# Tuning an antibody against uridine kinase

The target is a bacterial uridine kinase, an enzyme that phosphorylates uridine. The site spans helices, strands and loops, mixing charged and hydrophobic side chains.

Target: MDIDSKTIVLVEGMLLFKNELNQYFDYKVFLDVSGTEILKRGKQRDVPKFGLGILQKYRERYIPVYHRYLEIDKPITSAHMVIDNNNIEDPIILKK

Starting antibody Fv: VH: EVQLVESGGGLVQPGKSLKLSCEASGFNFSYYDMHWVRQAPGRGLESVAYITHLGQRKKYADAVKGRFTVSRDNAKNLLFLQMNILKSEDTAMYYCARDEGYFDYWGQGTMVTVSS VL: DIQMTQSPSSLPASLGDRVTINCQASQDIDSLTNWYQQKPGKAPKLLIYYLAFLEDGVPSRFSGSGSGRDSSFTISSLESEDIGSYYCQQNYNFRATFGPGTKLEIK

Predicted complex (target, then binder):
């Protein structure tokens, strides 16, 4: 596959704004969700698999890790586009 | 220490307007969704307004839709409730509360009395 | 809006009693019920989040349980400091609603 200056390469993943290669992305999009929605989606995904007890990890670890990511790595400031993804069917562009 | 302090309550006549404020400190206000919760004297709790952490989405109780507007100023750590066309049934203690799926921190409340 | 019902509305009890308060949502809220205590003249205080998890500093005599639309809140041995009003809450759809409350009194 030949890559030239007209080729668009899409990269997606969690915590990509921490990556040492972050400065090499030409255009960056951050999907923002509230702690409440992180929990709701986590409950729908994880409680059937691991039981209700997994929700305590969301409060104690996963949501605080997300807040620390916002604080330290500043994806909202660094991204070219920020999208409110609290409703997957009705995203809102916060920054473009 | 996390603190939420409401202000702006008072006595107003029906049909008038009032703006409540809630000042947040001790945490990063811009990370948290917020609610206004009211309690009429001798009555239970009612969340009347919800706002997402960047202010992009809002929800209201049916009883206040079209009359109340929630807003926030994250640079100043302030949450607001603009209350228009006030009615006697809006008489209540108004709390601001921090939302993480549960309301873990509440202010002390500010009293709004709507009376002729 | 999801409606929350709560029983009993008033609960006189003796010190040392086991006390149970029941809550029911108008639809399945997937066990995401929170419980609050309110002392007279004070703001509500979170006791239990997500059905059964105790907030930090809440005594182990408090517990919660339930499934689907139904939840319950239990104090295993009532103490005088437990007097106050208790509210269940759902926040399933970002339109949080509360039960009407239960007033707990020492008889």
């Amino acid at each position: 596959m030949d890559i030239d200056s007209k080729t668009i390469v899409l990269v997606e993943g969690m915590l990509l704004f921490k990556n040492e290669l972050n400065q090499y992305f030409d255009y960056k999009v951050f999907l923002d969700v509230s702690g409440t929605e992180i929990l709701k989606r986590g409950k729908q995904r994880d409680v059937p698999k691991f039981g209700l007890g997994i929700l305590q990890k969301y409060r104690e670890r996963y949501i605080p890790v997300y807040h620390r990511y916002l604080e330290i790595d500043k994806p909202i400031t660094s991204a070219h586009m920020v999208i409110d993804n609290n409703n997957i069917e009705d995203p809102i562009i916060l920054k473009k | 220490e996390v603190q939420l302090v409401e202000s702006g309550g008072g006595l107003v006549q029906p049909g008038k307007s009032l703006k409540l404020s809630c000042e947040a400190s001790g945490f990063n206000f811009s990370y948290y969704d917020m609610h206004w919760v009211r309690q009429a004297p001798g009555r239970g709790l009612e969340s009347v307004a919800y706002i997402t952490h960047l202010g992009q989405r809002k929800k209201y109780a049916d009883a206040v839709k079209g009359r109340f507007t929630v807003s926030r100023d994250n640079a100043k750590n302030l949450l607001f409730l603009q209350m228009n066309i006030l009615k006697s049934e809006d008489t209540a203690m108004y709390y601001c509360a921090r939302d993480e799926g549960y309301f873990d921190y509440w202010g002390q409340g500010t009293m709004v009395t709507v009376s002729s | 809006d999801i409606q929350m019902t709560q029983s009993p509305s008033s609960l006189p009890a003796s010190l040392g009693d086991r006390v149970t308060i029941n809550c029911q949502a108008s639809q399945d809220i997937d066990s995401l019920t929170n419980w609050y205590q309110q002392k007279p003249g004070k703001a509500p205080k979170l006791l239990i989040y997500y059905l059964a998890f105790l907030e930090d500093g809440v005594p182990s005599r408090f517990s919660g349980s339930g499934s689907g639309r139904d939840s319950s809140f239990t104090i295993s041995s009532l103490e005088s400091e437990d007097i106050g009003s208790y509210y269940c809450q759902q926040n399933y759809n970002f339109r949080a609603t509360f039960g009407p409350g239960t007033k707990l009194e020492i008889k």

All structures and binding outcomes here are computed, with no measured affinities behind them. HC and LC mark the antibody's heavy and light chains, and numbering runs sequentially along each chain. The starting design is the first lead.

## HC Q56W

Problem: HC Gln56 in CDR-H2 hydrogen-bonds to target Asp84 and touches Leu94. Would tryptophan loosen the grip?

Solution: No, the predicted grip is about the same, so glutamine stays. Tryptophan keeps only the Leu94 contact, but new contacts elsewhere may compensate.

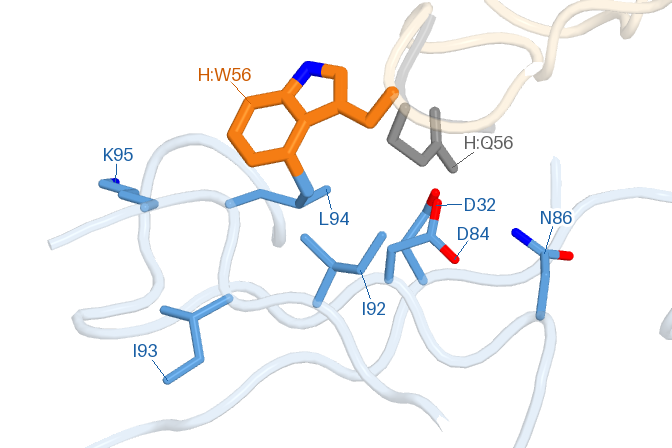
HC Q56W, with the old side chain gray, the new one orange, and target residues including Asp84 and Leu94 blue. Throughout, dashed lines are the polar contacts of just the one model drawn; the text follows the consensus of the predictions, so the two can differ.

## HC G101S

Problem: HC Gly101 in CDR-H3 hydrogen-bonds through its backbone to target Thr36. Is the serine variant a worse binder?

Solution: No, it is predicted to be better and becomes the current lead. Serine keeps the bond and nestles against Thr36, which may outweigh a lost salt bridge between HC Asp104 and target Arg59.

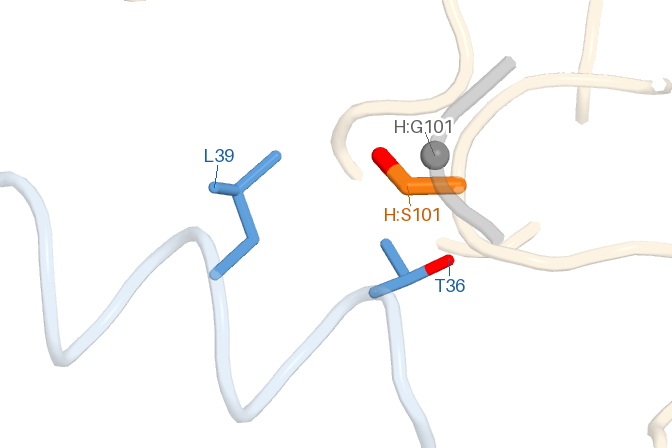
HC G101S beside target Thr36 and Leu39.

## HC R57F

Problem: HC Arg57 in CDR-H2 forms salt bridges with target Asp84 and Asp90 and touches Ile92. Would one anticipate weaker binding with phenylalanine?

Solution: Yes, far weaker binding is predicted. The ring cannot be placed reliably, but losing the positive charge between two aspartates is the likely cost.

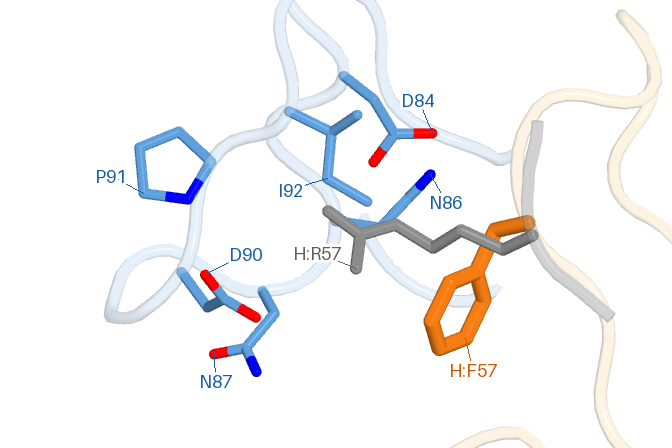
HC R57F near target Asp84, Asp90 and Ile92.

## HC E100V

Problem: HC Glu100 in CDR-H3 grazes target Gly35, Thr36, Ile63 and His67. Does valine outperform it?

Solution: No, it is predicted to underperform. Valine only brushes target Thr36 and Leu39, and such faint contacts leave the decline unexplained.

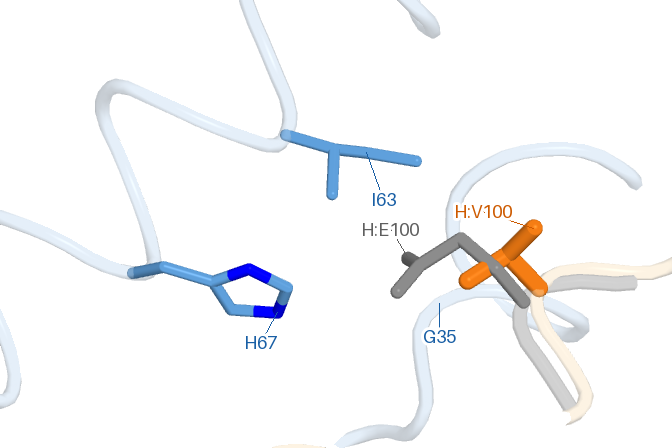
HC E100V with target Gly35, Ile63 and His67.

## LC D30Y

Problem: LC Asp30 in CDR-L1 meets target Lys43 through packing and a backbone hydrogen bond. Would the tyrosine variant lose grip?

Solution: Yes, its modelled grip loosens. Both contacts survive, so the cause may be the loss of negative charge near the lysine.

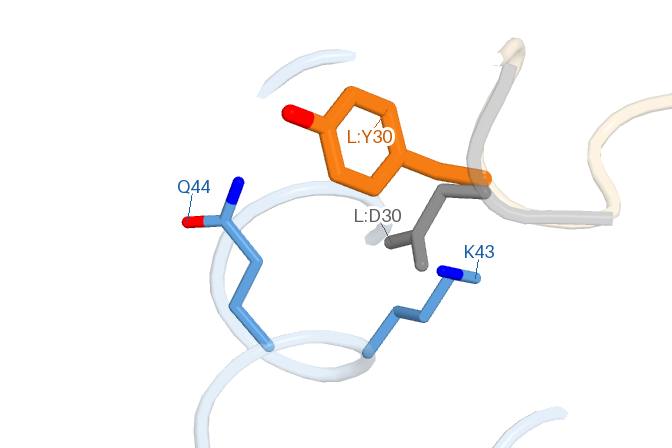
LC D30Y beside target Lys43 and Gln44.

## LC Y92S

Problem: LC Tyr92 in CDR-L3 rests against target Lys40. Is serine worse here?

Solution: No, predicted binding is equivalent, and the current lead stands. Serine makes no lasting target contact, suggesting that the ring contributes little.

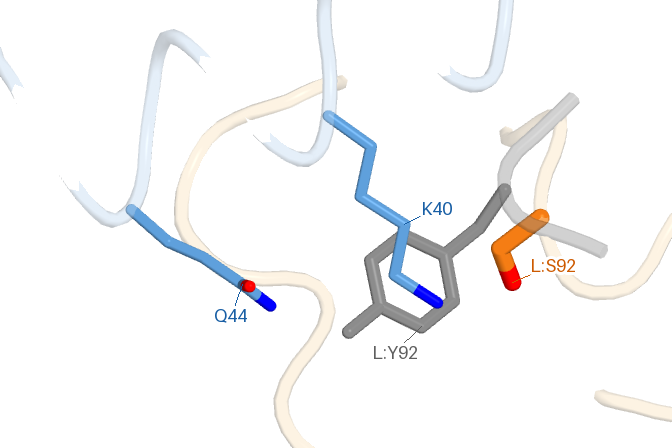
LC Y92S near target Lys40 and Gln44.

## HC L54F

Problem: HC Leu54 in CDR-H2 skims target Asp32, Ile76 and Leu94. Should we expect phenylalanine to bind less well?

Solution: No, comparable binding is expected, and leucine stays. The ring settles against Ile76 and Leu94, but losses elsewhere, including HC His53 packing against target Asp32, may cancel the gain.

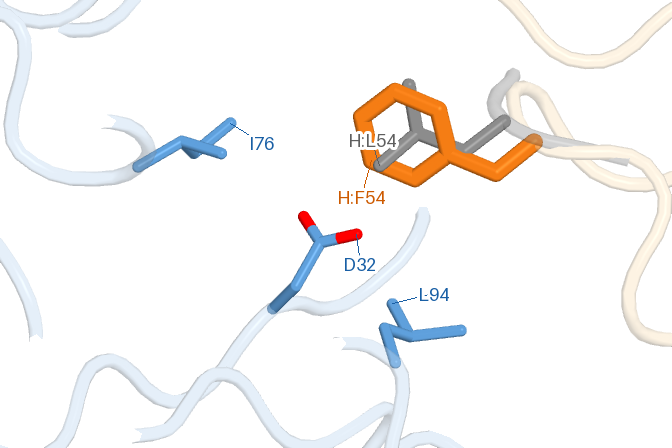
HC L54F with target Asp32, Ile76 and Leu94.

## LC F94Y

Problem: LC Phe94 in CDR-L3 contacts target Thr36, Glu37 and Asn86. Does the tyrosine variant beat the current lead?

Solution: No, it is predicted to be on par and is set aside. It gains a hydrogen bond to Glu37 and loses the Asn86 contact, plausibly an even trade.

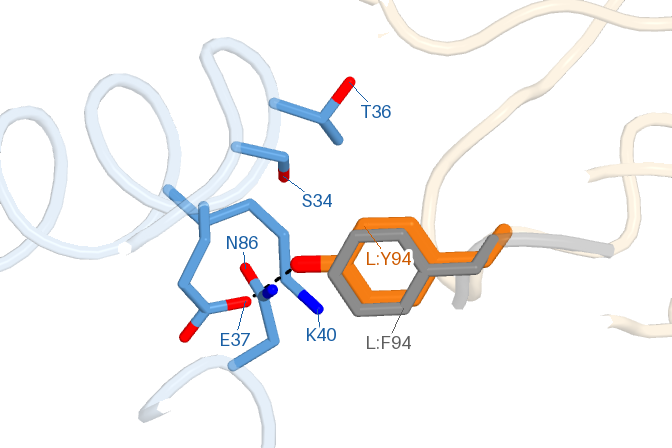
LC F94Y near target Thr36, Glu37 and Asn86.

## HC Y32V

Problem: HC Tyr32 in CDR-H1 leans on target His67. Would valine weaken the hold?

Solution: No, the computed hold is similar, and tyrosine remains. Valine has no stable contact with the target, so this packing appears dispensable.

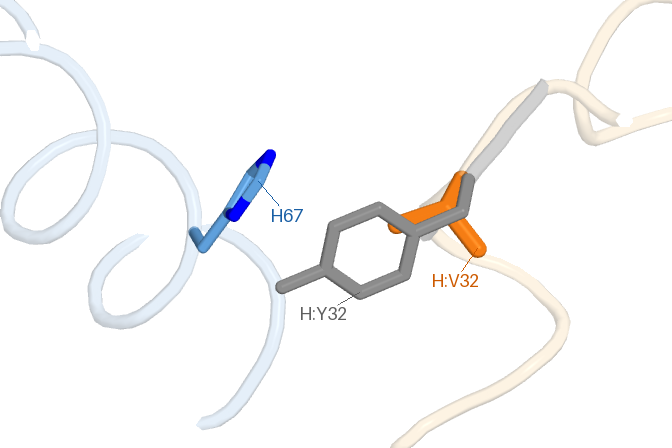
HC Y32V beside target His67.

## HC Y50A

Problem: HC Tyr50 in CDR-H2 makes no persistent target contact. Is the alanine variant worse than the current lead?

Solution: Yes, it is predicted to bind worse. Alanine does not engage the target either, and LC Phe94 loses its packing against target Thr36, Glu37 and Asn86. The tyrosine probably braces that light-chain loop.

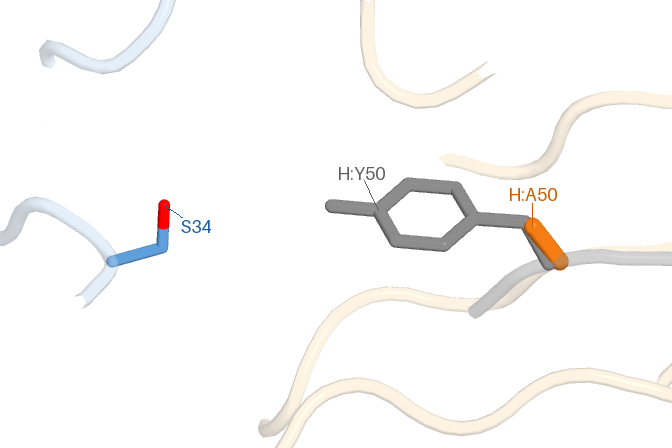
HC Y50A near target Ser34.

## HC Y102L

Problem: HC Tyr102 in CDR-H3 lies against target Arg59 and hydrogen-bonds to it. Would one anticipate weaker binding with leucine?

Solution: No, better binding is predicted, and this variant becomes the current lead. Leucine keeps the packing without the bond, while LC Tyr50 now also reaches target Arg59. A smaller side chain may let the arginine settle between the chains.

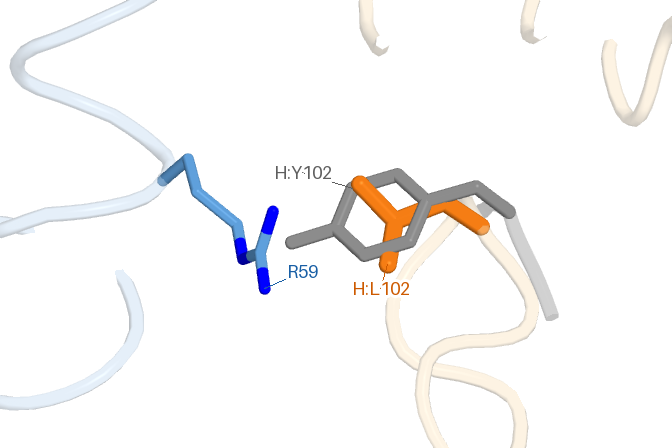
HC Y102L beside target Arg59.

## HC L102I

Problem: The new HC Leu102 touches target Arg59. Does isoleucine outperform it?

Solution: No, predicted performance is level, so leucine stays. Isoleucine also touches Arg59, suggesting that either aliphatic shape fits. LC Asp56 comes near the like-charged target Glu60, with no evident net cost.

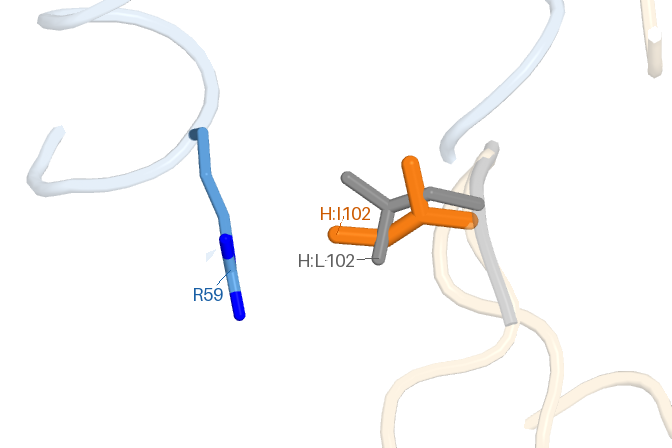
HC L102I with target Arg59.

## LC S31G

Problem: LC Ser31 in CDR-L1 only just reaches target Lys43. Would glycine cost any grip?

Solution: No, the modelled grip holds about steady, and serine is retained. Glycine makes no lasting contact, but there was probably little to lose.

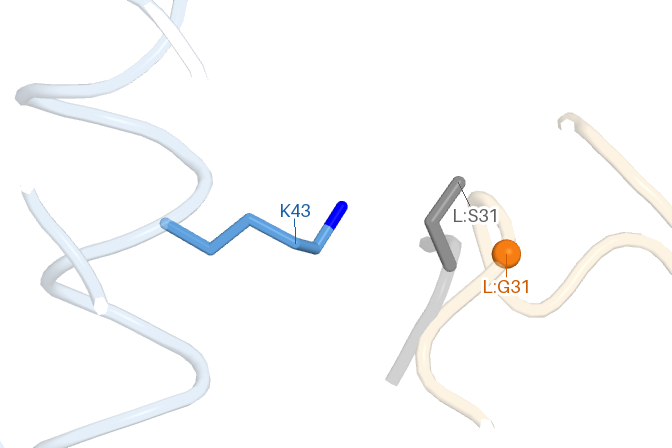
LC S31G near target Lys43.

## HC H53R

Problem: HC His53 in CDR-H2 packs against target Asp32 and hydrogen-bonds to it. Is arginine worse?

Solution: No, it is predicted to be equivalent, leaving the current lead in place. Arginine forms a salt bridge with Asp32 and a hydrogen bond to the target's Val33 backbone, but losing the Asp32 packing may offset both.

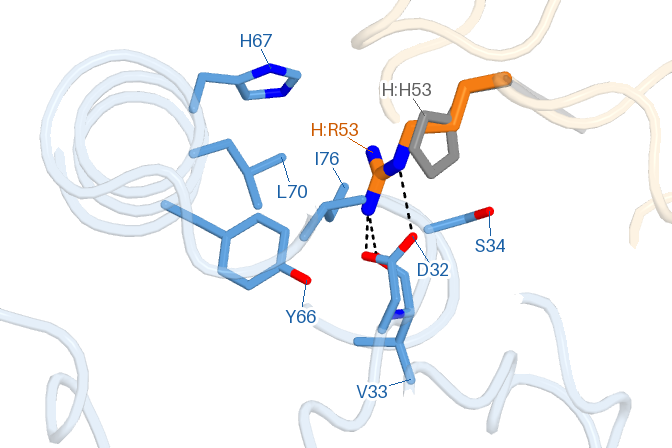
HC H53R with target Asp32, Val33 and Ile76.

## LC Y92L

Problem: In the current lead, LC Tyr92 touches target Lys40 and hydrogen-bonds to it through the CDR-L3 backbone. Should we expect leucine to bind less well?

Solution: No, comparable binding is expected, and tyrosine stays. Leucine loses both contacts, while LC Asn93 picks up a hydrogen bond to target Lys40. As with serine, the ring seems optional.

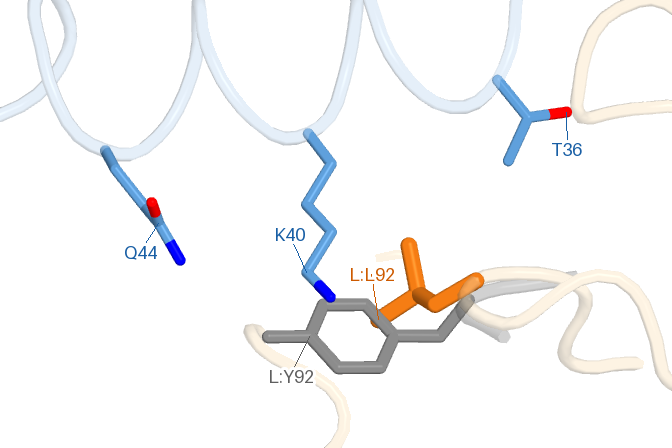
LC Y92L near target Thr36, Lys40 and Gln44.

## HC H53K

Problem: HC His53 still meets target Asp32 through packing and a hydrogen bond. Does the lysine variant outperform the current lead?

Solution: Yes, it is predicted to bind better and is kept. Like arginine, lysine pairs with Asp32 and bonds to the target's Val33 backbone, but it also preserves the Asp32 packing, which may explain the difference. Nearby, HC Asn28 gains contact with target Glu71, and HC Tyr31 with target His67 and Ile76.

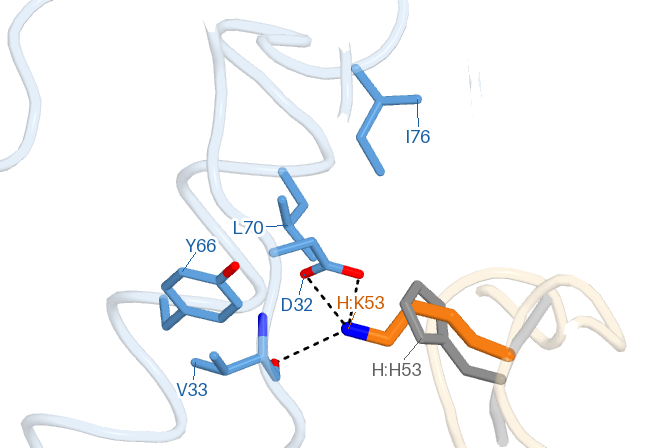
HC H53K beside target Asp32, Val33 and Ile76.

## HC G101S + Y102L + H53K

The best design overall carries these three mutations. It is predicted to bind far better than the starting antibody, with moderate confidence in the modelled interface.

Final Fv: VH: EVQLVESGGGLVQPGKSLKLSCEASGFNFSYYDMHWVRQAPGRGLESVAYITKLGQRKKYADAVKGRFTVSRDNAKNLLFLQMNILKSEDTAMYYCARDESLFDYWGQGTMVTVSS VL: DIQMTQSPSSLPASLGDRVTINCQASQDIDSLTNWYQQKPGKAPKLLIYYLAFLEDGVPSRFSGSGSGRDSSFTISSLESEDIGSYYCQQNYNFRATFGPGTKLEIK

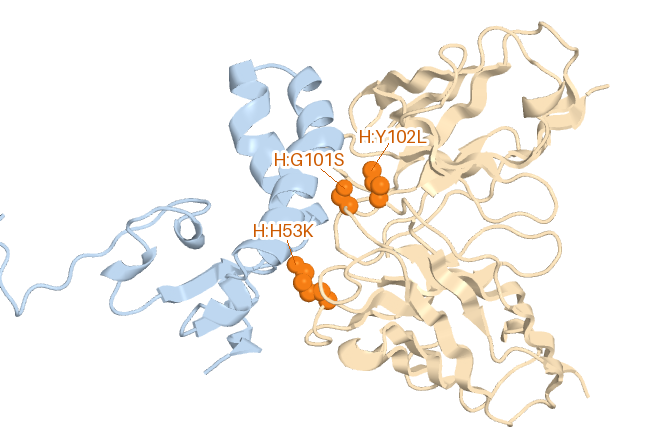
The whole final complex, with the target pale blue, the antibody pale orange and the mutated side chains as orange spheres.

## What this target wants

The predictions favor complementary charges. HC Lys53 pairs with target Asp32, and HC Arg57 with target Asp84 and Asp90. LC Asp30 faces target Lys43, while HC Asp104 and LC Glu55 both pair with target Arg59 in the final model. Fit seems to matter alongside charge, since arginine at HC 53 brings no predicted gain.

In CDR-H3, they favor modest side chains that pack closely: serine at HC 101 against target Thr36 and Leu39, and leucine or isoleucine at HC 102 against target Arg59. HC 32, LC 31 and LC 92 tolerate smaller residues, whereas larger aromatics at HC 54 and HC 56 offer no computed advantage.

The predictions argue against replacing HC Arg57 or LC Asp30 with an aromatic ring, swapping HC Glu100 for valine, or trimming HC Tyr50, which appears to support the interface from behind.